Client: The target is a DUF721 domain-containing protein from Saganbacteria.

Target sequence: MTELLKNIFCDSKLLKCLNGVLLWEKVVNKKIAKHTQAVKILNKVLYVVADSSVWAQELNFLKREIIDKINKEANEILVKDIRFKVGGLD

Starting minibinder: HLDEWQILKKIFKTLQDFFKKYDDEELKKNKRLRRRFKRFLLRKLRKNRHKISDEYYDEFSRIIHKIFDA

Co-folded model of the target and the binder:
Amino acid sequence: MTELLKNIFCDSKLLKCLNGVLLWEKVVNKKIAKHTQAVKILNKVLYVVADSSVWAQELNFLKREIIDKINKEANEILVKDIRFKVGGLD
Amino acid sequence: HLDEWQILKKIFKTLQDFFKKYDDEELKKNKRLRRRFKRFLLRKLRKNRHKISDEYYDEFSRIIHKIFDA
Repeated sequence: MTELLKNIFCDSKLLKCLNGVLLWEKVVNKKIAKHTQAVKILNKVLYVVADSSVWAQELNFLKREIIDKINKEANEILVKDIRFKVGGLD
Repeated sequence: HLDEWQILKKIFKTLQDFFKKYDDEELKKNKRLRRRFKRFLLRKLRKNRHKISDEYYDEFSRIIHKIFDA
């Protein structure tokens, strides 16, 4: 990532949150990514749709580890909690 | 309907991929490339104007200008 883009991230909460949403697919394994869709980050809560209640339950157990990975990649405390909803993926 | 966050996520991903493809030195040398890509992103943003809140549209537009007019 270029130095220019890093400086823009410092100026924009929106871009930081969009980056965080995209980091979901990078920090979870391919199997998890296939059954989930990260939607948005509001007030340091990442909202994720899972395609079954079993996936939502399993991921809720793992959320602390996932939060730590996202924040490490973002180099800041971007996410404090993850909320899962069961629904259709697009 | 795509959520406005999904639209902005896609446009942001396109922006990130652009900066992975070209380094800072290439971008400094090639004003035409920067101008064309800026216009492309603004067009994608404008095409989806009706699906995006005024707040997020204005912020994303401001950011695109800041990135490419610098």

Consultant: All the structures and binding changes here are computed predictions, not laboratory measurements.

Client: What happens with Phe12Trp and Asp24Tyr in the binder?

Consultant: The pair is predicted to diminish binding. In the binder's first helix, Phe12 rests against target Phe9, Leu15, Leu18, Asn19 and Leu22. Tryptophan, although larger, loses Asn19 and Leu22, so it may fit less well. In the second helix, Tyr24 meets target Thr2 as aspartate does. The starting sequence remains the working design.

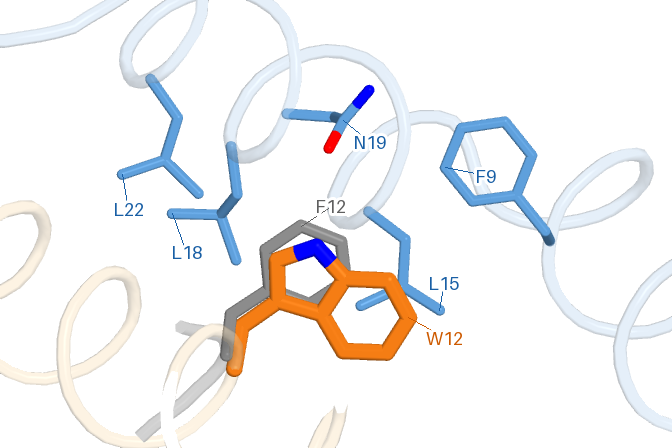
Phe12Trp is shown with the old side chain in gray, the new one in orange, and target Phe9, Leu15, Leu18, Asn19 and Leu22 in blue. The close-ups each come from a single predicted structure, whose polar contacts are dashed; only those that persist from model to model count as bonds in the text.

Client: What about Gln16Val with Phe60Val?

Consultant: That variant comes out behind in the prediction and is dropped. Val16, in the first helix, cannot make glutamine's hydrogen bond to target Asn19. In the fourth helix, Val60 gives up the ring's contacts with target Leu15 and Leu18 and only grazes Leu14. Valine may be too short at either site.

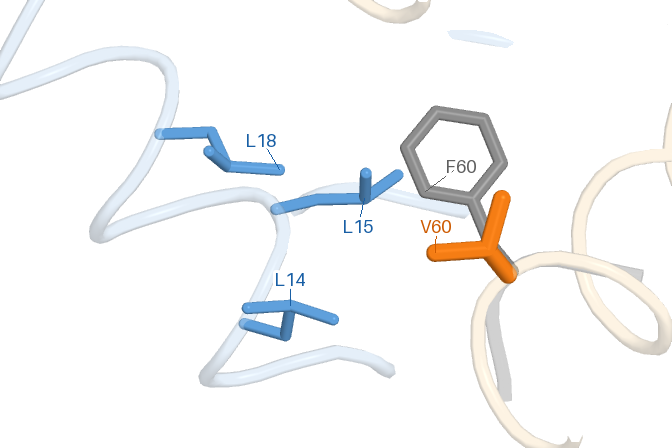
Phe60Val appears beside target Leu14, Leu15 and Leu18.

Client: And Phe12Leu with Gln16Leu?

Consultant: This is predicted to boost binding, and it becomes the working design. Leu12 keeps phenylalanine's target partners except Leu15. Leu16 trades the hydrogen bond to target Asn19 for contact with Leu5 and Phe9. Covering those oily side chains may be worth more than the polar bond, though neither mutation is tested alone.

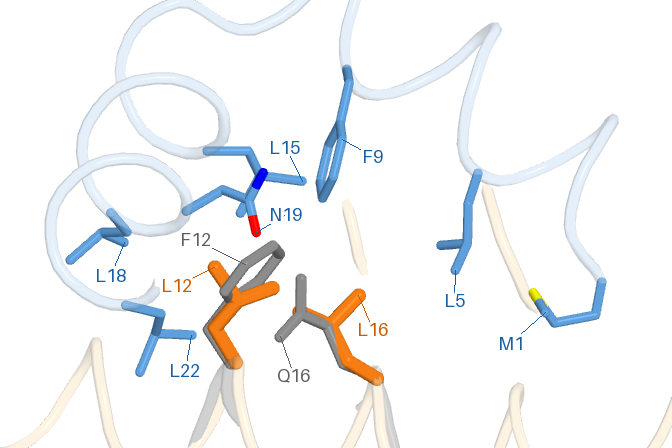
Phe12Leu and Gln16Leu are drawn with target Leu5, Phe9, Leu15, Leu18, Asn19 and Leu22.

Client: How do Asp24Ser and Arg62Ile fare?

Consultant: They are disfavored by the calculation and left out. Ser24 still touches target Met1 but lacks aspartate's hydrogen bond to its backbone. Ile62 loses arginine's faint contact with target Asp11, and binder Lys66 loses its salt bridge to the same residue. Those polar losses may explain the decline.

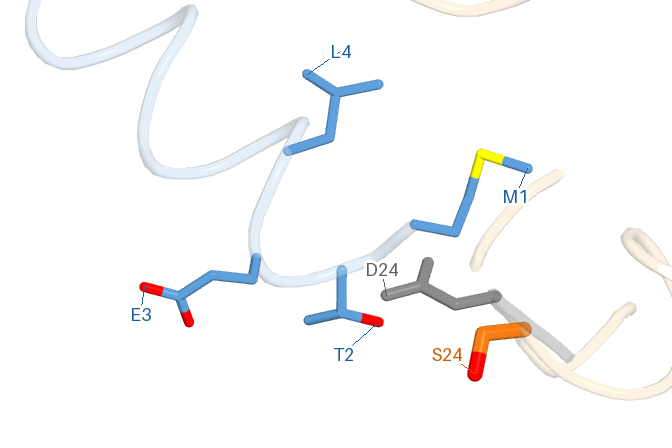
Asp24Ser is shown near target Met1, Thr2, Glu3 and Leu4.

Client: What do Phe19Val and Tyr56Gly do?

Consultant: The variant is expected to be a weaker binder, so the working design stands. Val19 keeps target Met1 and Leu5 and adds Leu4, but Gly56 has no side chain to replace the tyrosine lying against target Leu14. Glycine may also loosen the binder's fourth helix.

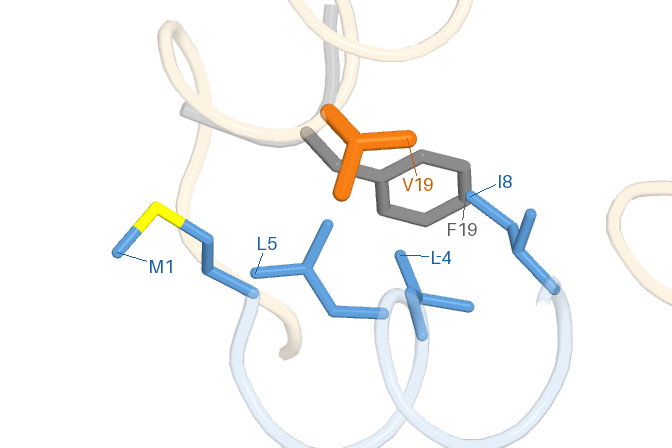
Phe19Val appears with target Met1, Leu4, Leu5 and Ile8.

Client: What about Phe19Leu with Lys66Trp?

Consultant: It is predicted to bind worse and is set aside. Leu19 holds target Leu5 but lets go of Met1. Trp66 lies against target Asn7 and Ile8, at the price of lysine's salt bridge to Asp11. The new contacts apparently do not repay the losses.

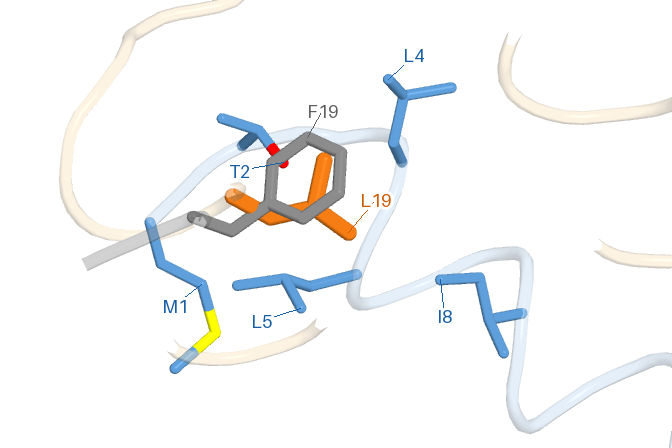
Phe19Leu is drawn alongside target Met1, Thr2, Leu4, Leu5 and Ile8.

Client: And Leu16Phe with Phe60Ile?

Consultant: These come out behind in the prediction, and neither is kept. Phe16 retains target Phe9 but shifts from Leu5 to Asn19 and Leu22. Ile60 meets target Leu14 instead of Leu15 and Leu18. Both sites stay hydrophobic, which suggests a problem of shape.

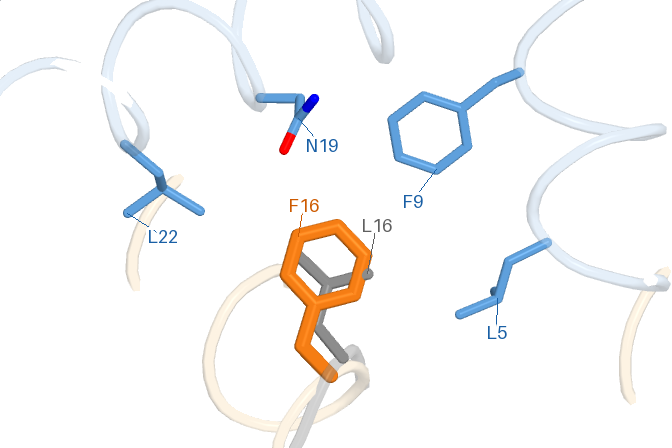
Leu16Phe is shown among target Leu5, Phe9, Asn19 and Leu22.

Client: What comes of Leu8Met, Leu15Gln, Phe19Tyr and Glu59Ile in the binder?

Consultant: The set is predicted to diminish binding greatly and is discarded. The variant cannot be placed reliably on the target, so its contacts are unknown. In the working design, Leu8 touches target Leu18, Phe19 touches target Met1 and Leu5, and Glu59 hydrogen-bonds to target Ser12, which isoleucine's side chain cannot do. Binder Leu15 has no lasting target contact, but glutamine there might disturb the fold.

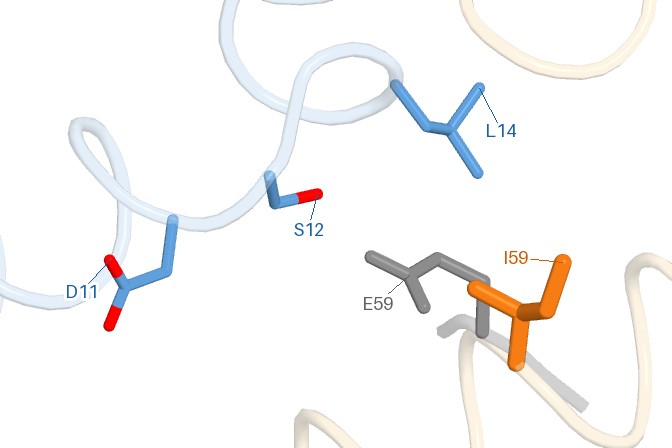
Glu59Ile is shown near target Asp11, Ser12 and Leu14, with the variant overlaid on the earlier design's pose.

Client: How about Lys9Leu, Lys10Phe, Leu12Tyr and Ile67Leu?

Consultant: This variant is expected to be a stronger binder, and all four mutations enter the working design. Leu9 keeps lysine's contacts with target Val21 and Leu22 and adds Leu18, bringing an uncharged side chain to an oily patch. Tyr12 exchanges target Phe9 for Leu15 and gains a hydrogen bond to Asn19. In the fourth helix, Leu67 reaches target Leu4 and Leu5 as well as Ile8. Position 10 stays out of the interface. Broader hydrophobic coverage and the new bond are plausible reasons, but no single mutation can take the credit.

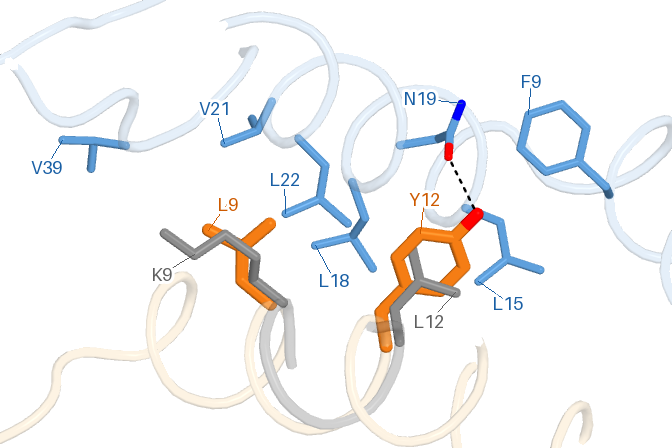
Leu12Tyr and Lys9Leu appear with target Phe9, Leu15, Leu18, Asn19, Val21 and Leu22.

Client: What about Leu27Pro with Phe60Leu?

Consultant: Predicted binding is about the same, and the working design is unchanged. Pro27, in the second helix, loses leucine's contact with target Met1. Leu60 leaves target Leu18 and only brushes Leu15. Those contacts may be dispensable here, unless opposing effects cancel.

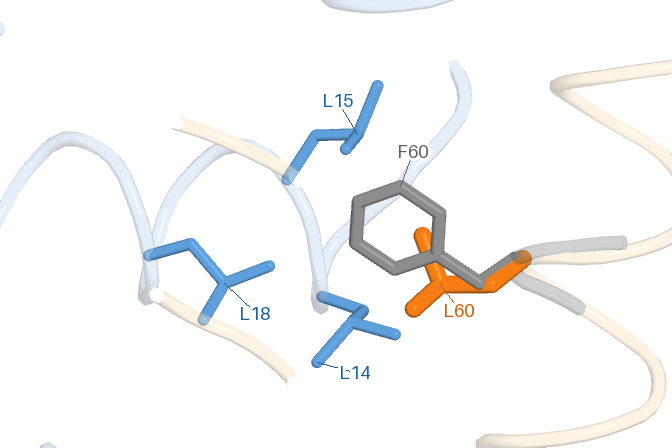
Phe60Leu is drawn beside target Leu14, Leu15 and Leu18.

Client: And Leu8Lys with Tyr56Val?

Consultant: The pair is strongly disfavored by the calculation and is dropped. Lys8 keeps leucine's contact with target Leu18 and adds Leu14, while Val56 loses tyrosine's hold on that same Leu14. A charge lodged against leucines is probably costly, because it sheds water without finding a partner, though the valine may share the blame.

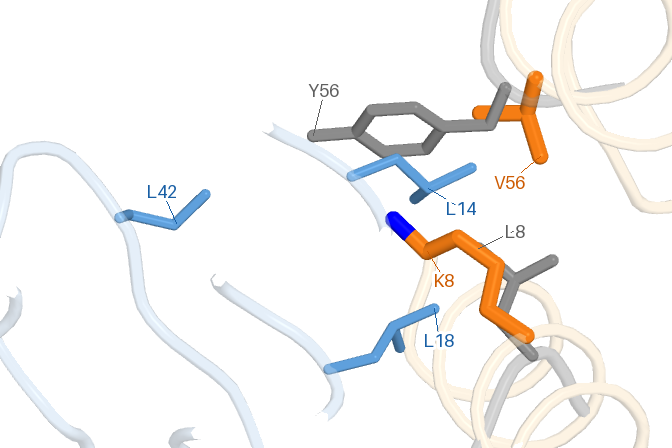
Leu8Lys and Tyr56Val are shown with target Leu14, Leu18 and Leu42.

Client: What do Phe18Ala, Lys44Val, Glu59Asp and Ser61Ala do?

Consultant: They are predicted to diminish binding, and none carries forward. Of these binder positions, only 59 steadily contacts the target. Aspartate, one carbon shorter than glutamate, loses the hydrogen bond to target Ser12 and most of the contact with Leu14. Reach may matter here, although the other mutations could affect the binder's fold.

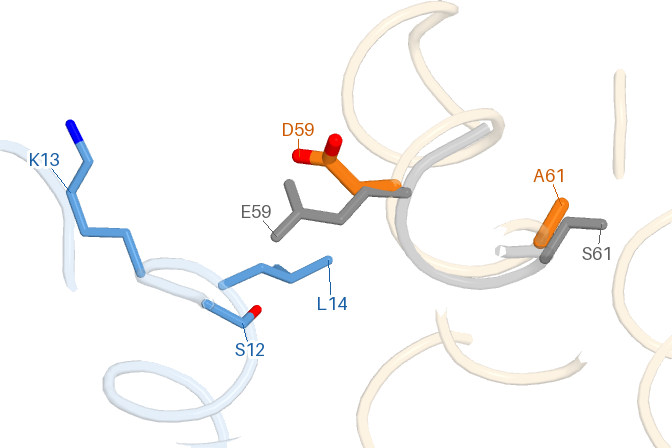
Glu59Asp and Ser61Ala appear with target Ser12, Lys13 and Leu14.

Client: How does Gln6Asn with Leu9Tyr fare?

Consultant: It comes out far behind in the prediction and is rejected. No dependable arrangement of the complex emerges, so any explanation is tentative. Tyrosine may be too bulky for Leu9's place against target Leu18, Val21 and Leu22, and asparagine may be too short for Gln6's hydrogen bond to target Asp90.

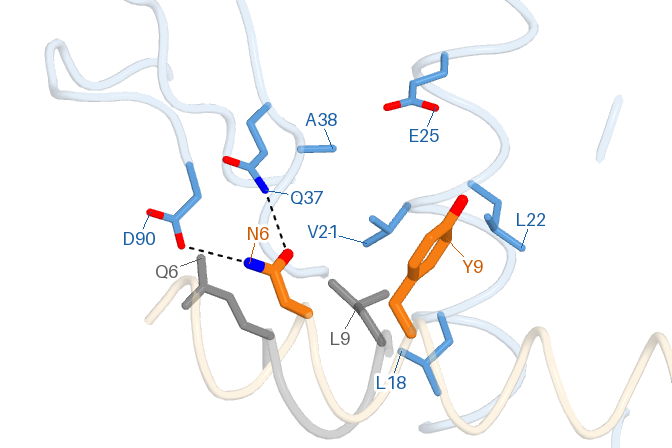
Leu9Tyr and Gln6Asn are drawn with target Leu18, Val21, Leu22 and Asp90.

Client: What about Gln6Lys with Phe60Leu?

Consultant: This variant is predicted to bind better and becomes the working design. Lys6 turns the hydrogen bond with target Asp90 into a salt bridge, and binder Trp5 gains contact with target Val21. Leu60 again gives up target Leu18 and skims Leu15. Since Phe60Leu makes little difference alongside Leu27Pro, the charge pair is an appealing explanation, but it is not isolated.

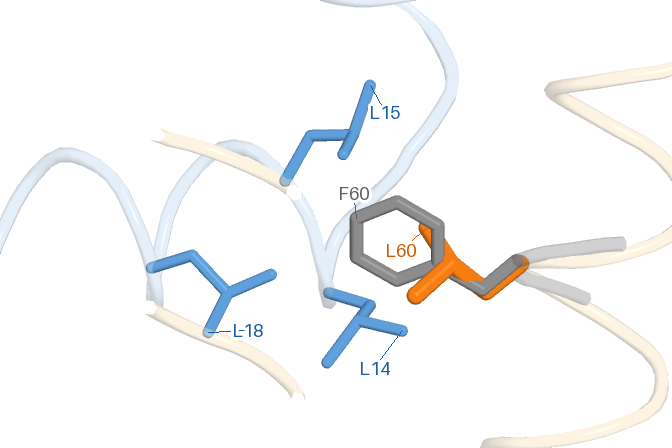
Phe60Leu is shown near target Leu14, Leu15 and Leu18.

Client: And Asp24Glu with Leu60Phe?

Consultant: The calculation disfavors them, so binder Asp24 and Leu60 stay. Phe60 recovers target Leu18, while Glu24 swaps aspartate's close contact with target Thr2 for glancing ones with Thr2 and Glu3. The longer acid may sit poorly near a like charge, or leucine may simply suit position 60 better in this design.

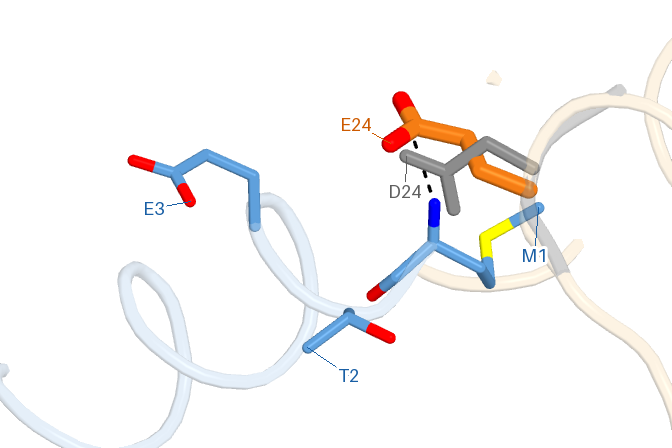
Asp24Glu appears beside target Met1, Thr2 and Glu3.

Client: What happens with Leu16Tyr and Asp24Asn?

Consultant: The result is expected to be a weaker binder and is not kept. Leu16 by now only grazes target Asn19 and Leu22, whereas Tyr16 reaches target Met1. Asn24 loses target Thr2. Removing aspartate may be the cost, but the contacts do not settle it.

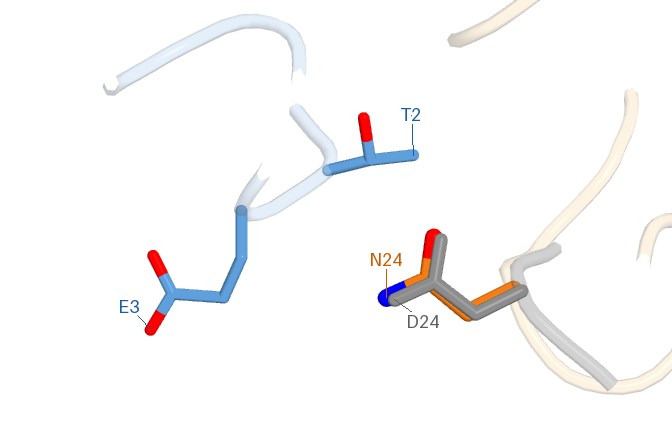
Asp24Asn is drawn with target Thr2 and Glu3.

Client: How about Glu59Thr with Leu60Trp?

Consultant: That variant is predicted to bind worse, leaving the working design as it is. Thr59 stays against target Leu14 but loses the hydrogen bond to Ser12. Trp60 makes fuller contact than leucine, with target Leu15 and Leu18. Either that fails to offset the lost bond, or the large ring brings strain of its own.

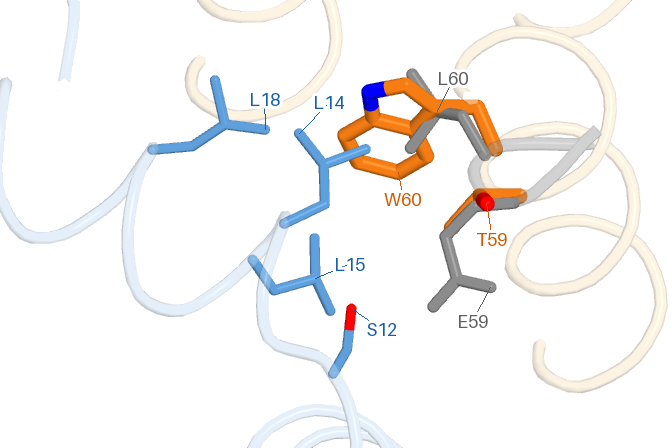
Glu59Thr and Leu60Trp are shown with target Ser12, Leu14, Leu15 and Leu18.

Client: What do Leu60Met and Ala70Arg do?

Consultant: They come out roughly level in the prediction and are not adopted. Met60, like leucine, makes only light contact, here with target Leu14, Leu15 and Leu18. At the binder's tip, Arg70 loses alanine's faint touch on target Leu4. Such marginal contacts probably count for little.

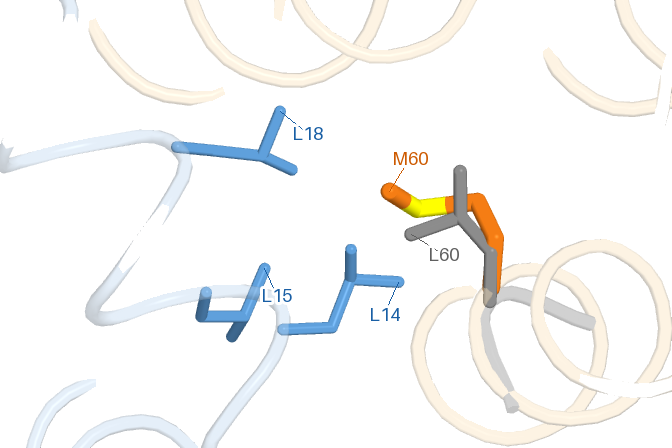
Leu60Met appears near target Leu14, Leu15 and Leu18.

Client: And Leu42Met, Tyr56Asn, Asp58Asn and Arg62Ser in the binder?

Consultant: Predicted binding hardly changes, so the working design stands. Asn56 preserves tyrosine's contact with target Leu14, suggesting that a ring is not essential there. The other three positions have no lasting target contact before or after.

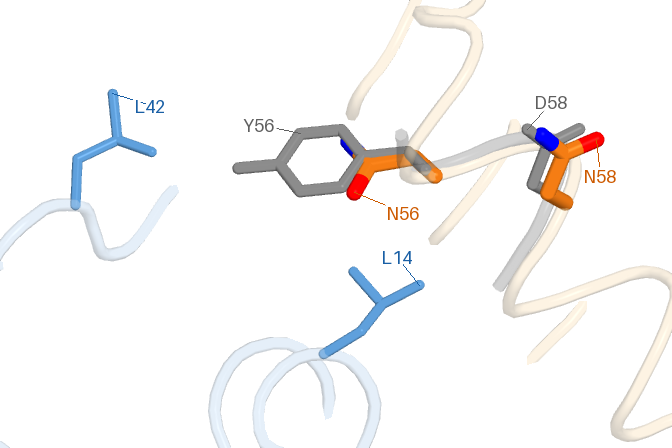
Tyr56Asn and Asp58Asn are drawn with target Leu14 and Leu42.

Client: Which design is best overall?

Consultant: The one carrying Gln6Lys, Lys9Leu, Lys10Phe, Phe12Tyr, Gln16Leu, Phe60Leu and Ile67Leu. It is predicted to bind far better than the starting design, and its interface is modelled with confidence.

Final sequence: HLDEWKILLFIYKTLLDFFKKYDDEELKKNKRLRRRFKRFLLRKLRKNRHKISDEYYDELSRIIHKLFDA

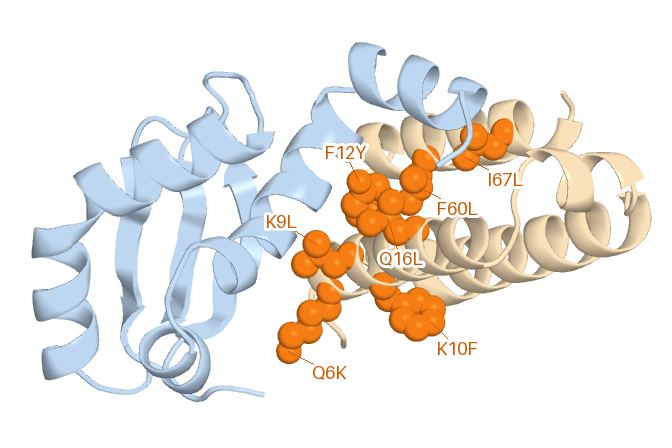
The whole final complex has the target in pale blue, the binder in pale orange, and side chains that differ from the start as orange spheres.

Client: So what does this target want from a binder?

Consultant: The predictions favor covering its leucine-rich helical surface with hydrophobic side chains from the binder's first and fourth helices. In the first, Trp5, Leu8, Leu9 and Tyr12 surround target Leu18, and Phe19 meets target Leu5. In the fourth, Ile63 and Leu67 cover target Ile8 and its neighbors, while position 56 seems to need a side chain that reaches target Leu14, as tyrosine and asparagine do.

They also favor well-placed polar partners: lysine at 6 for target Asp90, tyrosine at 12 for target Asn19, glutamate at 59 for target Ser12, and aspartate at 24 beside target Thr2. More contact is not always better, since a lightly touching leucine or methionine serves at 60.

Disfavored variants include those with lysine at binder position 8, tyrosine at 9, tryptophan at 12, glycine or valine at 56, or any of the replacements tried for Phe19, Asp24 and Glu59. Because the mutations always come in groups, each of these preferences is an inference from the predictions.